# Fitting a helical minibinder to a PAS domain

How do two helices hold on to a surface that mixes oily side chains, exposed backbone and charges of both signs? Covering the nonpolar parts releases water, but every polar group covered along with them needs a new partner. That is the problem posed by our target, a bacterial PAS domain S-box protein.

Here is the target: MDERAKMPLREDDERRRAEAALQGADERLPQVALSKIARDLTGRRRDEEKFRGLLESTPDAMVIVDAEGKIVLVNTQTEKLFGYGREELLGQPVEVFVPESMRAKHVQQRNGYLANPVVRPMGLGLNLYGVRKDGSQFPVEISLGPFETEEGLLVSAAIRDISERER

And here is the starting binder, 71 residues long: SELIELLSSYVKTQVLMYQKMINLYKEFKERGEYDPEELDEYIKEREKDIKKIKKRFKEIKKEVEEYEKKQ

In silico complex, binder last:
Amino acid sequence: MDERAKMPLREDDERRRAEAALQGADERLPQVALSKIARDLTGRRRDEEKFRGLLESTPDAMVIVDAEGKIVLVNTQTEKLFGYGREELLGQPVEVFVPESMRAKHVQQRNGYLANPVVRPMGLGLNLYGVRKDGSQFPVEISLGPFETEEGLLVSAAIRDISERER
Amino acid sequence: SELIELLSSYVKTQVLMYQKMINLYKEFKERGEYDPEELDEYIKEREKDIKKIKKRFKEIKKEVEEYEKKQ
Repeated sequence: MDERAKMPLREDDERRRAEAALQGADERLPQVALSKIARDLTGRRRDEEKFRGLLESTPDAMVIVDAEGKIVLVNTQTEKLFGYGREELLGQPVEVFVPESMRAKHVQQRNGYLANPVVRPMGLGLNLYGVRKDGSQFPVEISLGPFETEEGLLVSAAIRDISERER
Repeated sequence: SELIELLSSYVKTQVLMYQKMINLYKEFKERGEYDPEELDEYIKEREKDIKKIKKRFKEIKKEVEEYEKKQ
């Protein structure tokens, strides 16, 4: 018979009692975790929306990756260029955009970059290819920029489709 | 604020990236690599990118500051 404990019902009084019980023992861990979870959800959403607003202002496909090479944000141009929805991309290794034959080398190069990250513009004459969700490949120009956050190092990748140029 | 600092850090990195690309294209011109008219066009595009991201950052920064003042 625990329906009231499952509802945000009373809310006020039952919630207050639950919070007090959580604080009265070594519940500081649960109370801290509860506050951290709430703050992460609201703060992360707001930060992502404003950050995405900047990412949408460029014509390039933008991919933000963490220090482990996992995708943490993409812009709409990335979704359109590669044929993925952002939910498919978040948390995935950035190598989902890399042709399978080049993935092992790309992981090695990425790990080397992350060990000593600098702004790295990519120039003309590099033979880099991206792969879309449908398996098609196309030539790309990629620039990398590291930047710091409170949660650690992030790297922005600006990806440009140069198919028209390569004809 | 923390959000403004995050946005500023990203913008500084992007501007630096665009400036390095411009310098690379200028070096290609000096070495006689690639079509110089195409390189000039790439340089112009990067200069527009710098202006656009700075303008957008100012707009977003103002929006964030107004929101935080109301809190």

All the structures and binding outcomes we discuss are computed, and no affinity measurement backs them. Each mutant is made from the best design so far, the incumbent, and compared with it.

## Leu7Met

We begin in the binder's first helix, where Leu7 rests on the target's Phe51 and Leu54. After Leu7Met, the binder is predicted to gain affinity, and this mutant becomes the incumbent. Methionine keeps both partners, while the binder's Leu6 now reaches Phe51 too. An unbranched, flexible chain probably settles more easily onto this nonpolar patch.

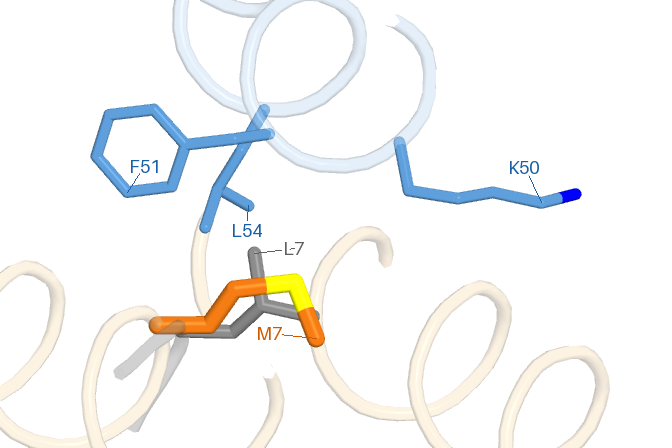
Leu7Met beside the target's Lys50, Phe51 and Leu54, with the old side chain gray, the new one orange and target residues blue. In every panel, a dashed line is a polar contact in that particular model; some don't hold up in repeat predictions, and the text doesn't count them.

## Tyr10Leu

One turn along, Tyr10 touches the target's Phe51, Leu54, Leu55, Met62, Phe147 and Ser156. Tyr10Leu is predicted to be affinity-enhancing, so we keep it. Leucine retains only Phe51, Leu55 and Phe147, but the binder's Gln14 gains Met62, and its Met17 gains Leu144 and Gly145. A compact hydrocarbon may let the neighboring residues seat better.

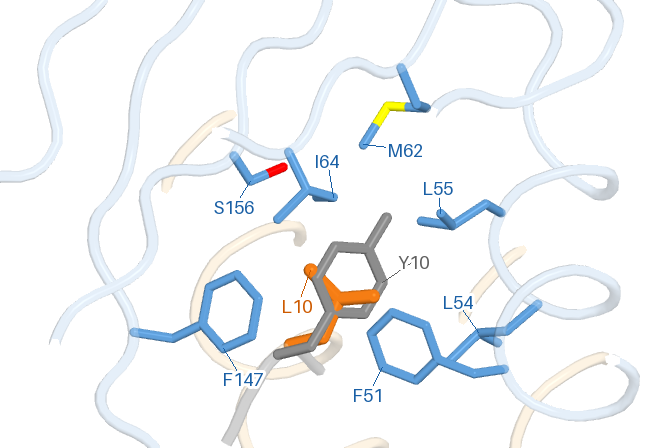
Tyr10Leu among target residues including Phe51, Leu55, Met62 and Phe147.

## Met17Val

The binder's Met17 stretches across the target's Val119, Ser143, Leu144, Gly145 and Ser156. The Met17Val mutant shows poorer predicted binding and is set aside. Valine touches only Val119, so it is probably too short to cover the target's strands.

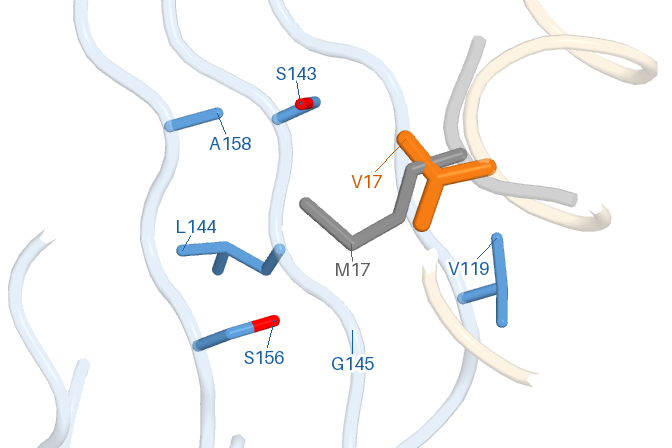
Met17Val with the target's Val119, Ser143, Leu144, Gly145 and Ser156.

## Leu10Lys

Back at binder position 10, leucine sits against the target's Phe51, Leu55 and Phe147. With Leu10Lys, binding is expected to decrease sharply, and leucine stays. The modelling finds no reliable bound arrangement, so we cannot read new contacts. Burying a charge among these hydrophobic residues is the likely obstacle.

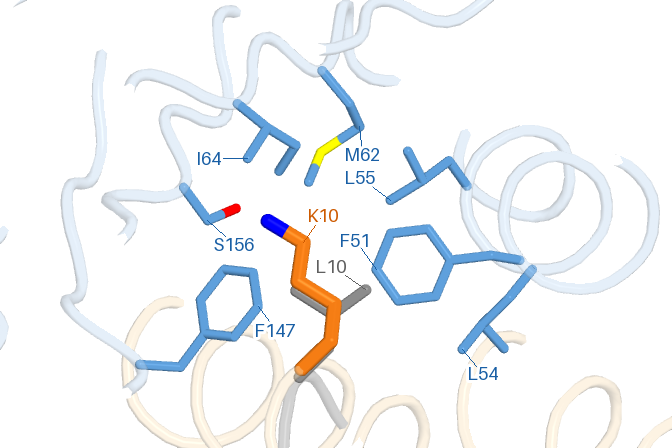
Leu10Lys laid onto the earlier design's pose, near the target's Phe51, Leu55 and Phe147.

## Tyr25Glu

Tyr25, late in the first helix, lies against the target's Glu141 and hydrogen-bonds to it. After Tyr25Glu, we predict a large loss of affinity relative to the incumbent. The glutamate makes no lasting target contact. We have removed a ring and a hydrogen-bond donor, and probably added repulsion between two acids.

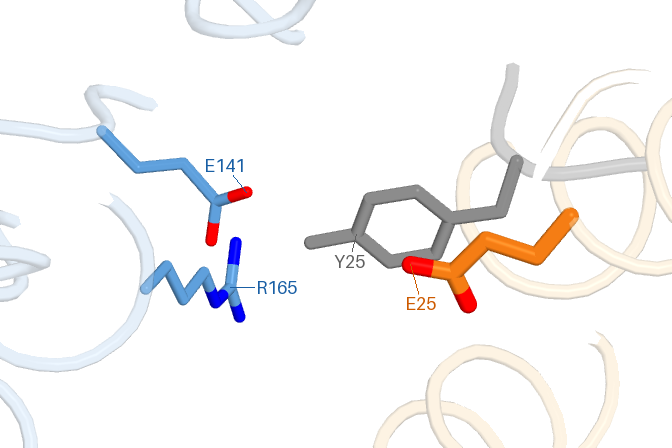
Tyr25Glu near the target's Glu141 and Arg165.

## Leu3Ala

Near the binder's amino terminus, Leu3 leans on the target's Asp47 and Lys50. Leu3Ala is predicted to be affinity-lowering, and we drop it. Alanine keeps Asp47 but loses Lys50. Charged residues have hydrocarbon stems, and leucine's longer reach apparently makes use of them.

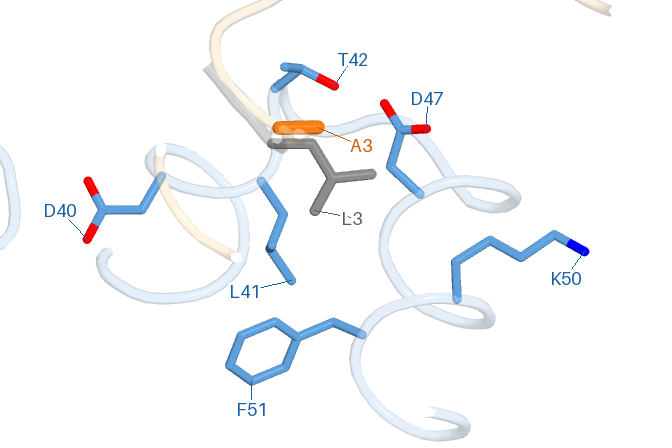
Leu3Ala with target residues including Asp47, Lys50 and Phe51.

## Leu16Phe

Midway along the first helix, Leu16 touches the target's loop residue Val119. The Leu16Phe mutant shows much poorer predicted binding. The ring still meets Val119, but the binder's Leu6 loses Phe51, Leu10 loses Phe147, and Thr13 loses its hydrogen bond to the Pro146 backbone. Perhaps accommodating the ring disturbs how the helix sits.

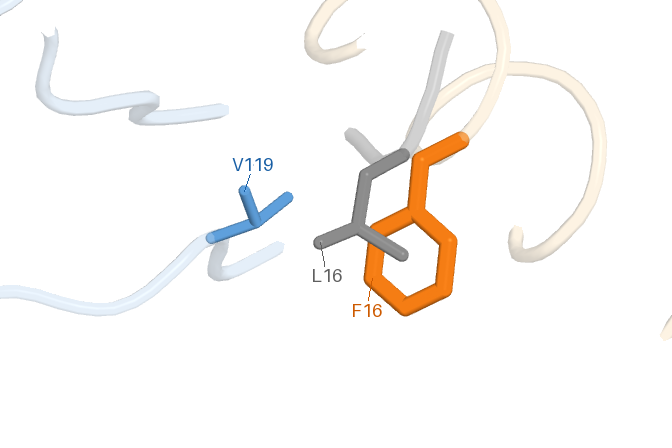
Leu16Phe beside the target's Val119.

## Met21Lys

The binder's Met21 nestles against the target's Pro121, Gly123 and Glu141. Once we make Met21Lys, binding is expected to fall steeply. Yet the new contacts look attractive: a salt bridge to Glu141, and hydrogen bonds to Ser143 and the Met122 backbone. They may not repay the cost of stripping water from lysine, and some packing along the helix also disappears.

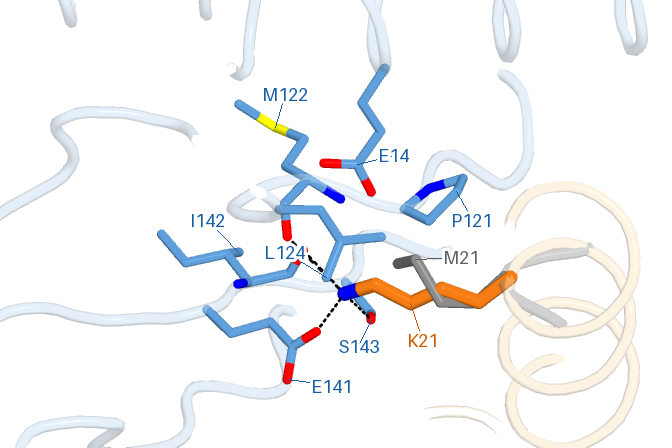
Met21Lys, with the old binder laid onto the new pose, near the target's Pro121, Met122, Glu141 and Ser143.

## Tyr42Glu

In the binder's second helix, Tyr42 lies against the target's Arg165. After Tyr42Glu, the predicted loss of affinity is large. Glutamate forms a salt bridge with Arg165 but also sits near the target's Glu141, and the binder's Glu45 loses its bridge to Arg160. One new ion pair seems a poor trade for aromatic packing when another acid is so close.

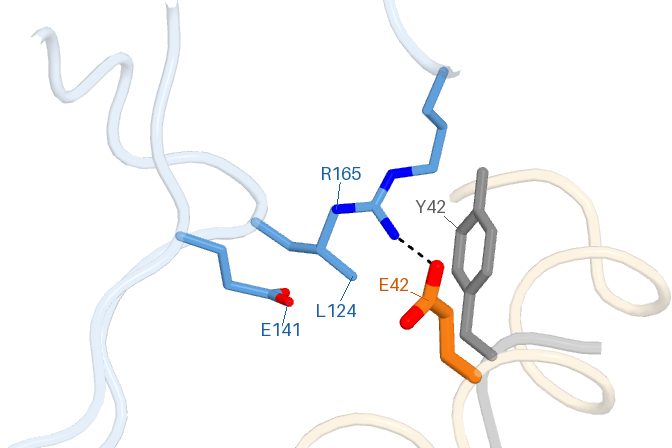
Tyr42Glu with the target's Leu124, Glu141 and Arg165.

## Arg46Thr

The binder's Arg46 forms a salt bridge with the target's Glu141 and touches Arg160, despite the positive charges on Arg160 and Arg165. Arg46Thr is predicted to be strongly affinity-lowering. Threonine only grazes Arg160, and the bridges from the binder's positions 45 and 46 both vanish. This charge network appears to be worth more than its repulsions cost.

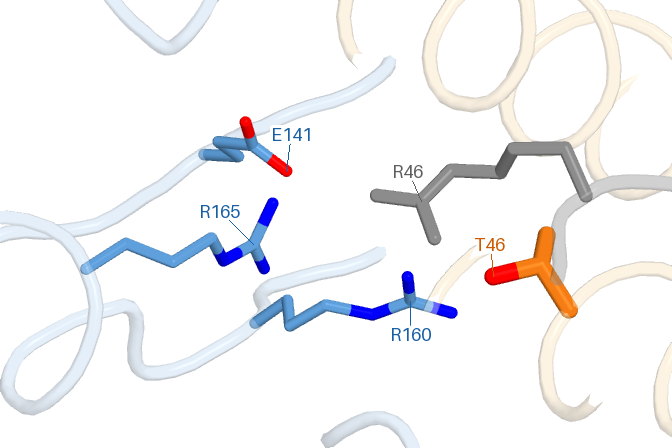
Arg46Thr facing the target's Glu141, Arg160 and Arg165.

## Asp49Val

One turn further, the binder's Asp49 touches the target's Pro59 and pairs with Arg160, but lies close to the acidic Asp60. The Asp49Val mutant shows better predicted binding and becomes the incumbent. Valine sits on Thr58 and Pro59. Nonpolar contact and relief from repulsion plausibly outweigh the lost salt bridge.

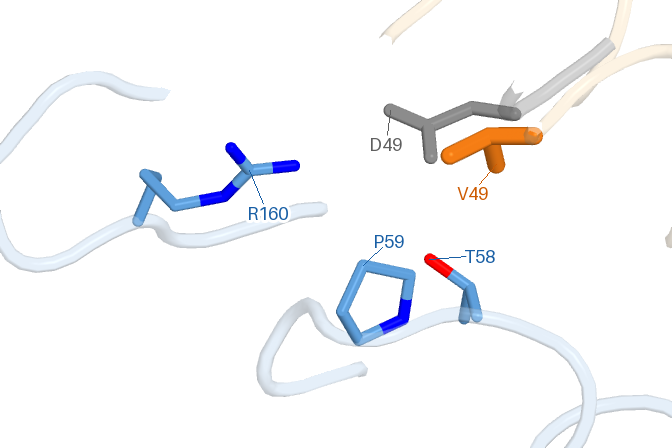
Asp49Val with the target's Thr58, Pro59 and Arg160.

## Lys20Pro

Lys20, within the first helix, lies along the target's Val119 and Pro121. With Lys20Pro, binding is expected to decrease greatly. Proline keeps only Pro121, and the binder's Met17 loses Val119 and Ala157. Proline lacks the backbone NH that a helix uses for hydrogen bonding, so distortion is a likely cause.

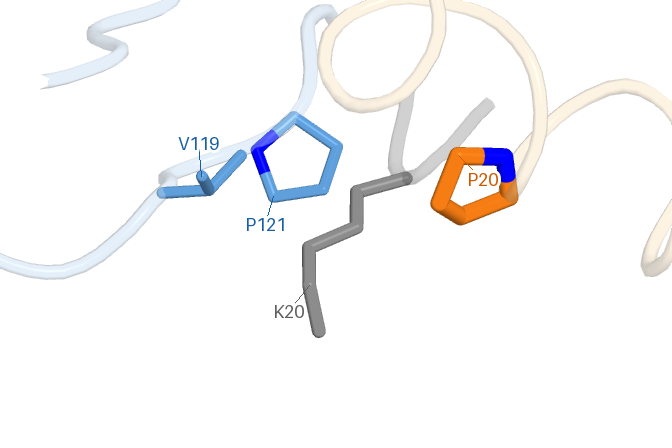
Lys20Pro beside the target's Val119 and Pro121.

## Phe28Tyr

At the far end of that helix, Phe28 rests on the target's Leu124. After Phe28Tyr, we predict a gain in affinity, and we carry the mutation forward. Tyrosine preserves the packing and adds a hydrogen bond to the Leu124 backbone. The hydroxyl probably helps because it finds a partner without displacing the ring's.

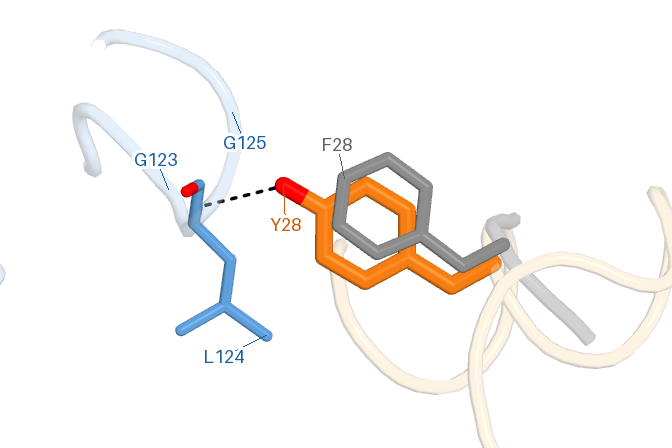
Phe28Tyr against the target's Gly123, Leu124 and Gly125.

## Met21Tyr

In this incumbent, Met21 touches the target's Pro121, Glu141 and Ser143. Met21Tyr is predicted to be affinity-lowering, so methionine stays. Tyrosine keeps those partners and hydrogen-bonds to the Met122 and Ile142 backbone, but the binder's Tyr25 loses its packing on Glu141, and its Tyr34 and Glu38 no longer pack on Arg165. Taken with lysine, this suggests that a pliable, nonpolar chain matters more here than extra hydrogen bonds.

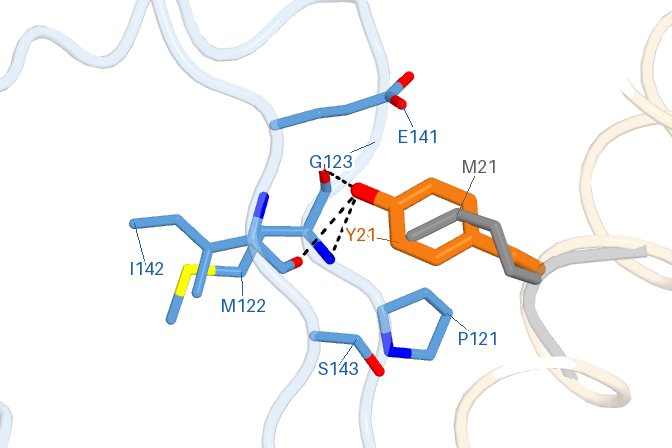
Met21Tyr among the target's Pro121, Met122, Glu141, Ile142 and Ser143.

## Ser9Lys

The binder's Ser9 just brushes the target's Phe147 and Glu148. The Ser9Lys mutant shows essentially unchanged predicted binding, so the incumbent stands. Lysine lies on Phe147 and hydrogen-bonds to the Glu148 backbone, while the binder's Met21 loses Pro121 and Glu141. The gains and losses may cancel.

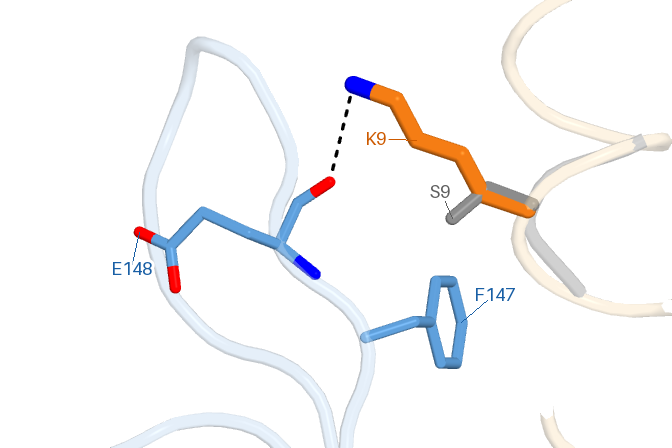
Ser9Lys near the target's Phe147 and Glu148.

## Glu5Arg

Glu5, early in the first helix, has no persistent partner on the target. Once we make Glu5Arg, binding is expected to stay level, and we retain glutamate. Arginine finds no partner either, which probably explains why reversing the charge matters so little.

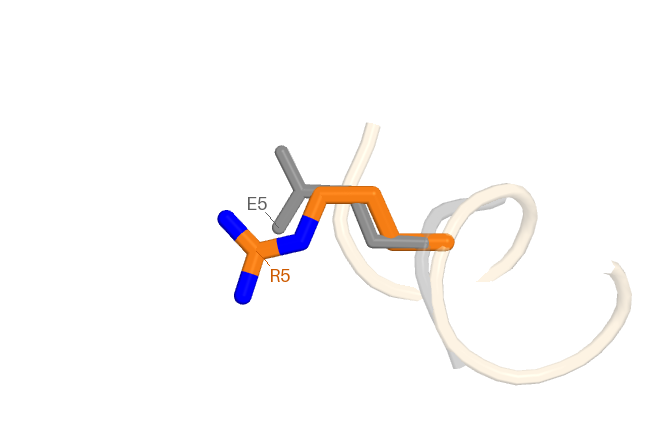
Glu5Arg, with no target residue close enough to be drawn.

## Leu16Trp

We return to the binder's Leu16 and its contact with the target's Val119. After Leu16Trp, the binder is predicted to lose affinity. Tryptophan still packs only on Val119, while the binder's Tyr25 loses Leu124. Neither aromatic improves on leucine, but the smaller phenylalanine incurred the larger penalty against its own incumbent, so size alone does not explain these results.

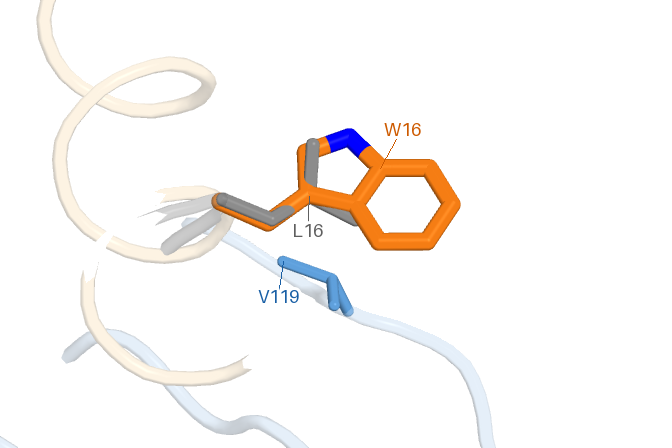
Leu16Trp beside the target's Val119.

## Glu2Lys

At the binder's tip, Glu2 sits near a like charge, the target's Glu150. Glu2Lys is predicted to be affinity-preserving, and the incumbent remains. Lysine does touch Glu150 and forms a salt bridge with it. At a helix end, water and mobility probably weaken both the old repulsion and the new attraction.

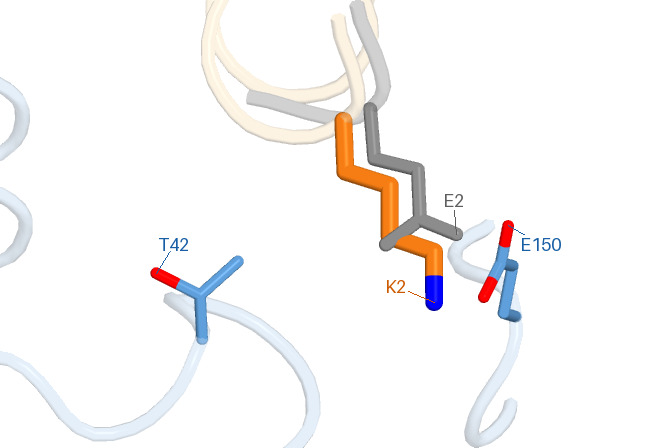
Glu2Lys with the target's Thr42 and Glu150.

## Lys69Ala

Lys69, near the end of the second helix, makes no regular contact with the target. The Lys69Ala mutant shows about the same predicted binding and is not adopted. Alanine also stays clear of the target, consistent with a position outside the interface.

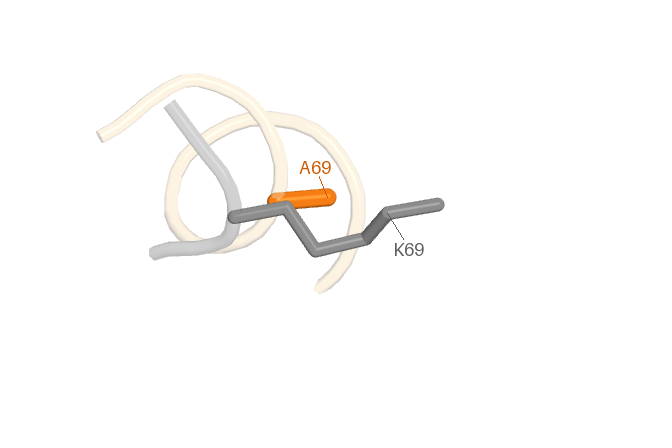
Lys69Ala, with no target residue near enough to be drawn.

## The whole complex

The best design overall combines Leu7Met, Tyr10Leu, Asp49Val and Phe28Tyr. It is predicted to bind far better than the starting design, with a confidently modelled interface.

Here is its sequence: SELIELMSSLVKTQVLMYQKMINLYKEYKERGEYDPEELDEYIKEREKVIKKIKKRFKEIKKEVEEYEKKQ

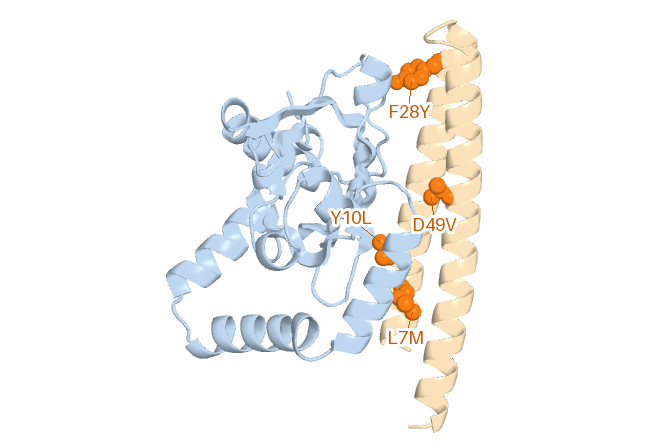
The final complex, with the target pale blue, the binder pale orange and the side chains that differ from the start as orange spheres.

## What this target wants

The predictions favor a fitted nonpolar stripe along the binder's first helix. Leu3 reaches the stems of charged target residues, Met7 and Leu10 cover the patch around the target's Phe51, and Leu16 meets its Val119. Long, flexible methionines at binder positions 17 and 21 span the target's strands and neighboring loop. On the second helix, Val49 suits the target's Thr58 and Pro59.

They favor polar groups in specific places: the binder's Tyr25 and Arg46 facing the target's Glu141, Tyr28 reaching the Leu124 backbone, and Tyr42 lying against Arg165. The substitutions tried at binder positions 2, 5, 9 and 69 make little predicted difference.

They disfavor lysine at binder positions 10 and 21, aromatics at 16, tyrosine at 21, acids at 25 and 42, short side chains at 3, 17 and 46, and proline at 20. In these models, a new salt bridge or hydrogen bond is no guarantee of improvement, and the most promising one leaves the surrounding packing largely intact.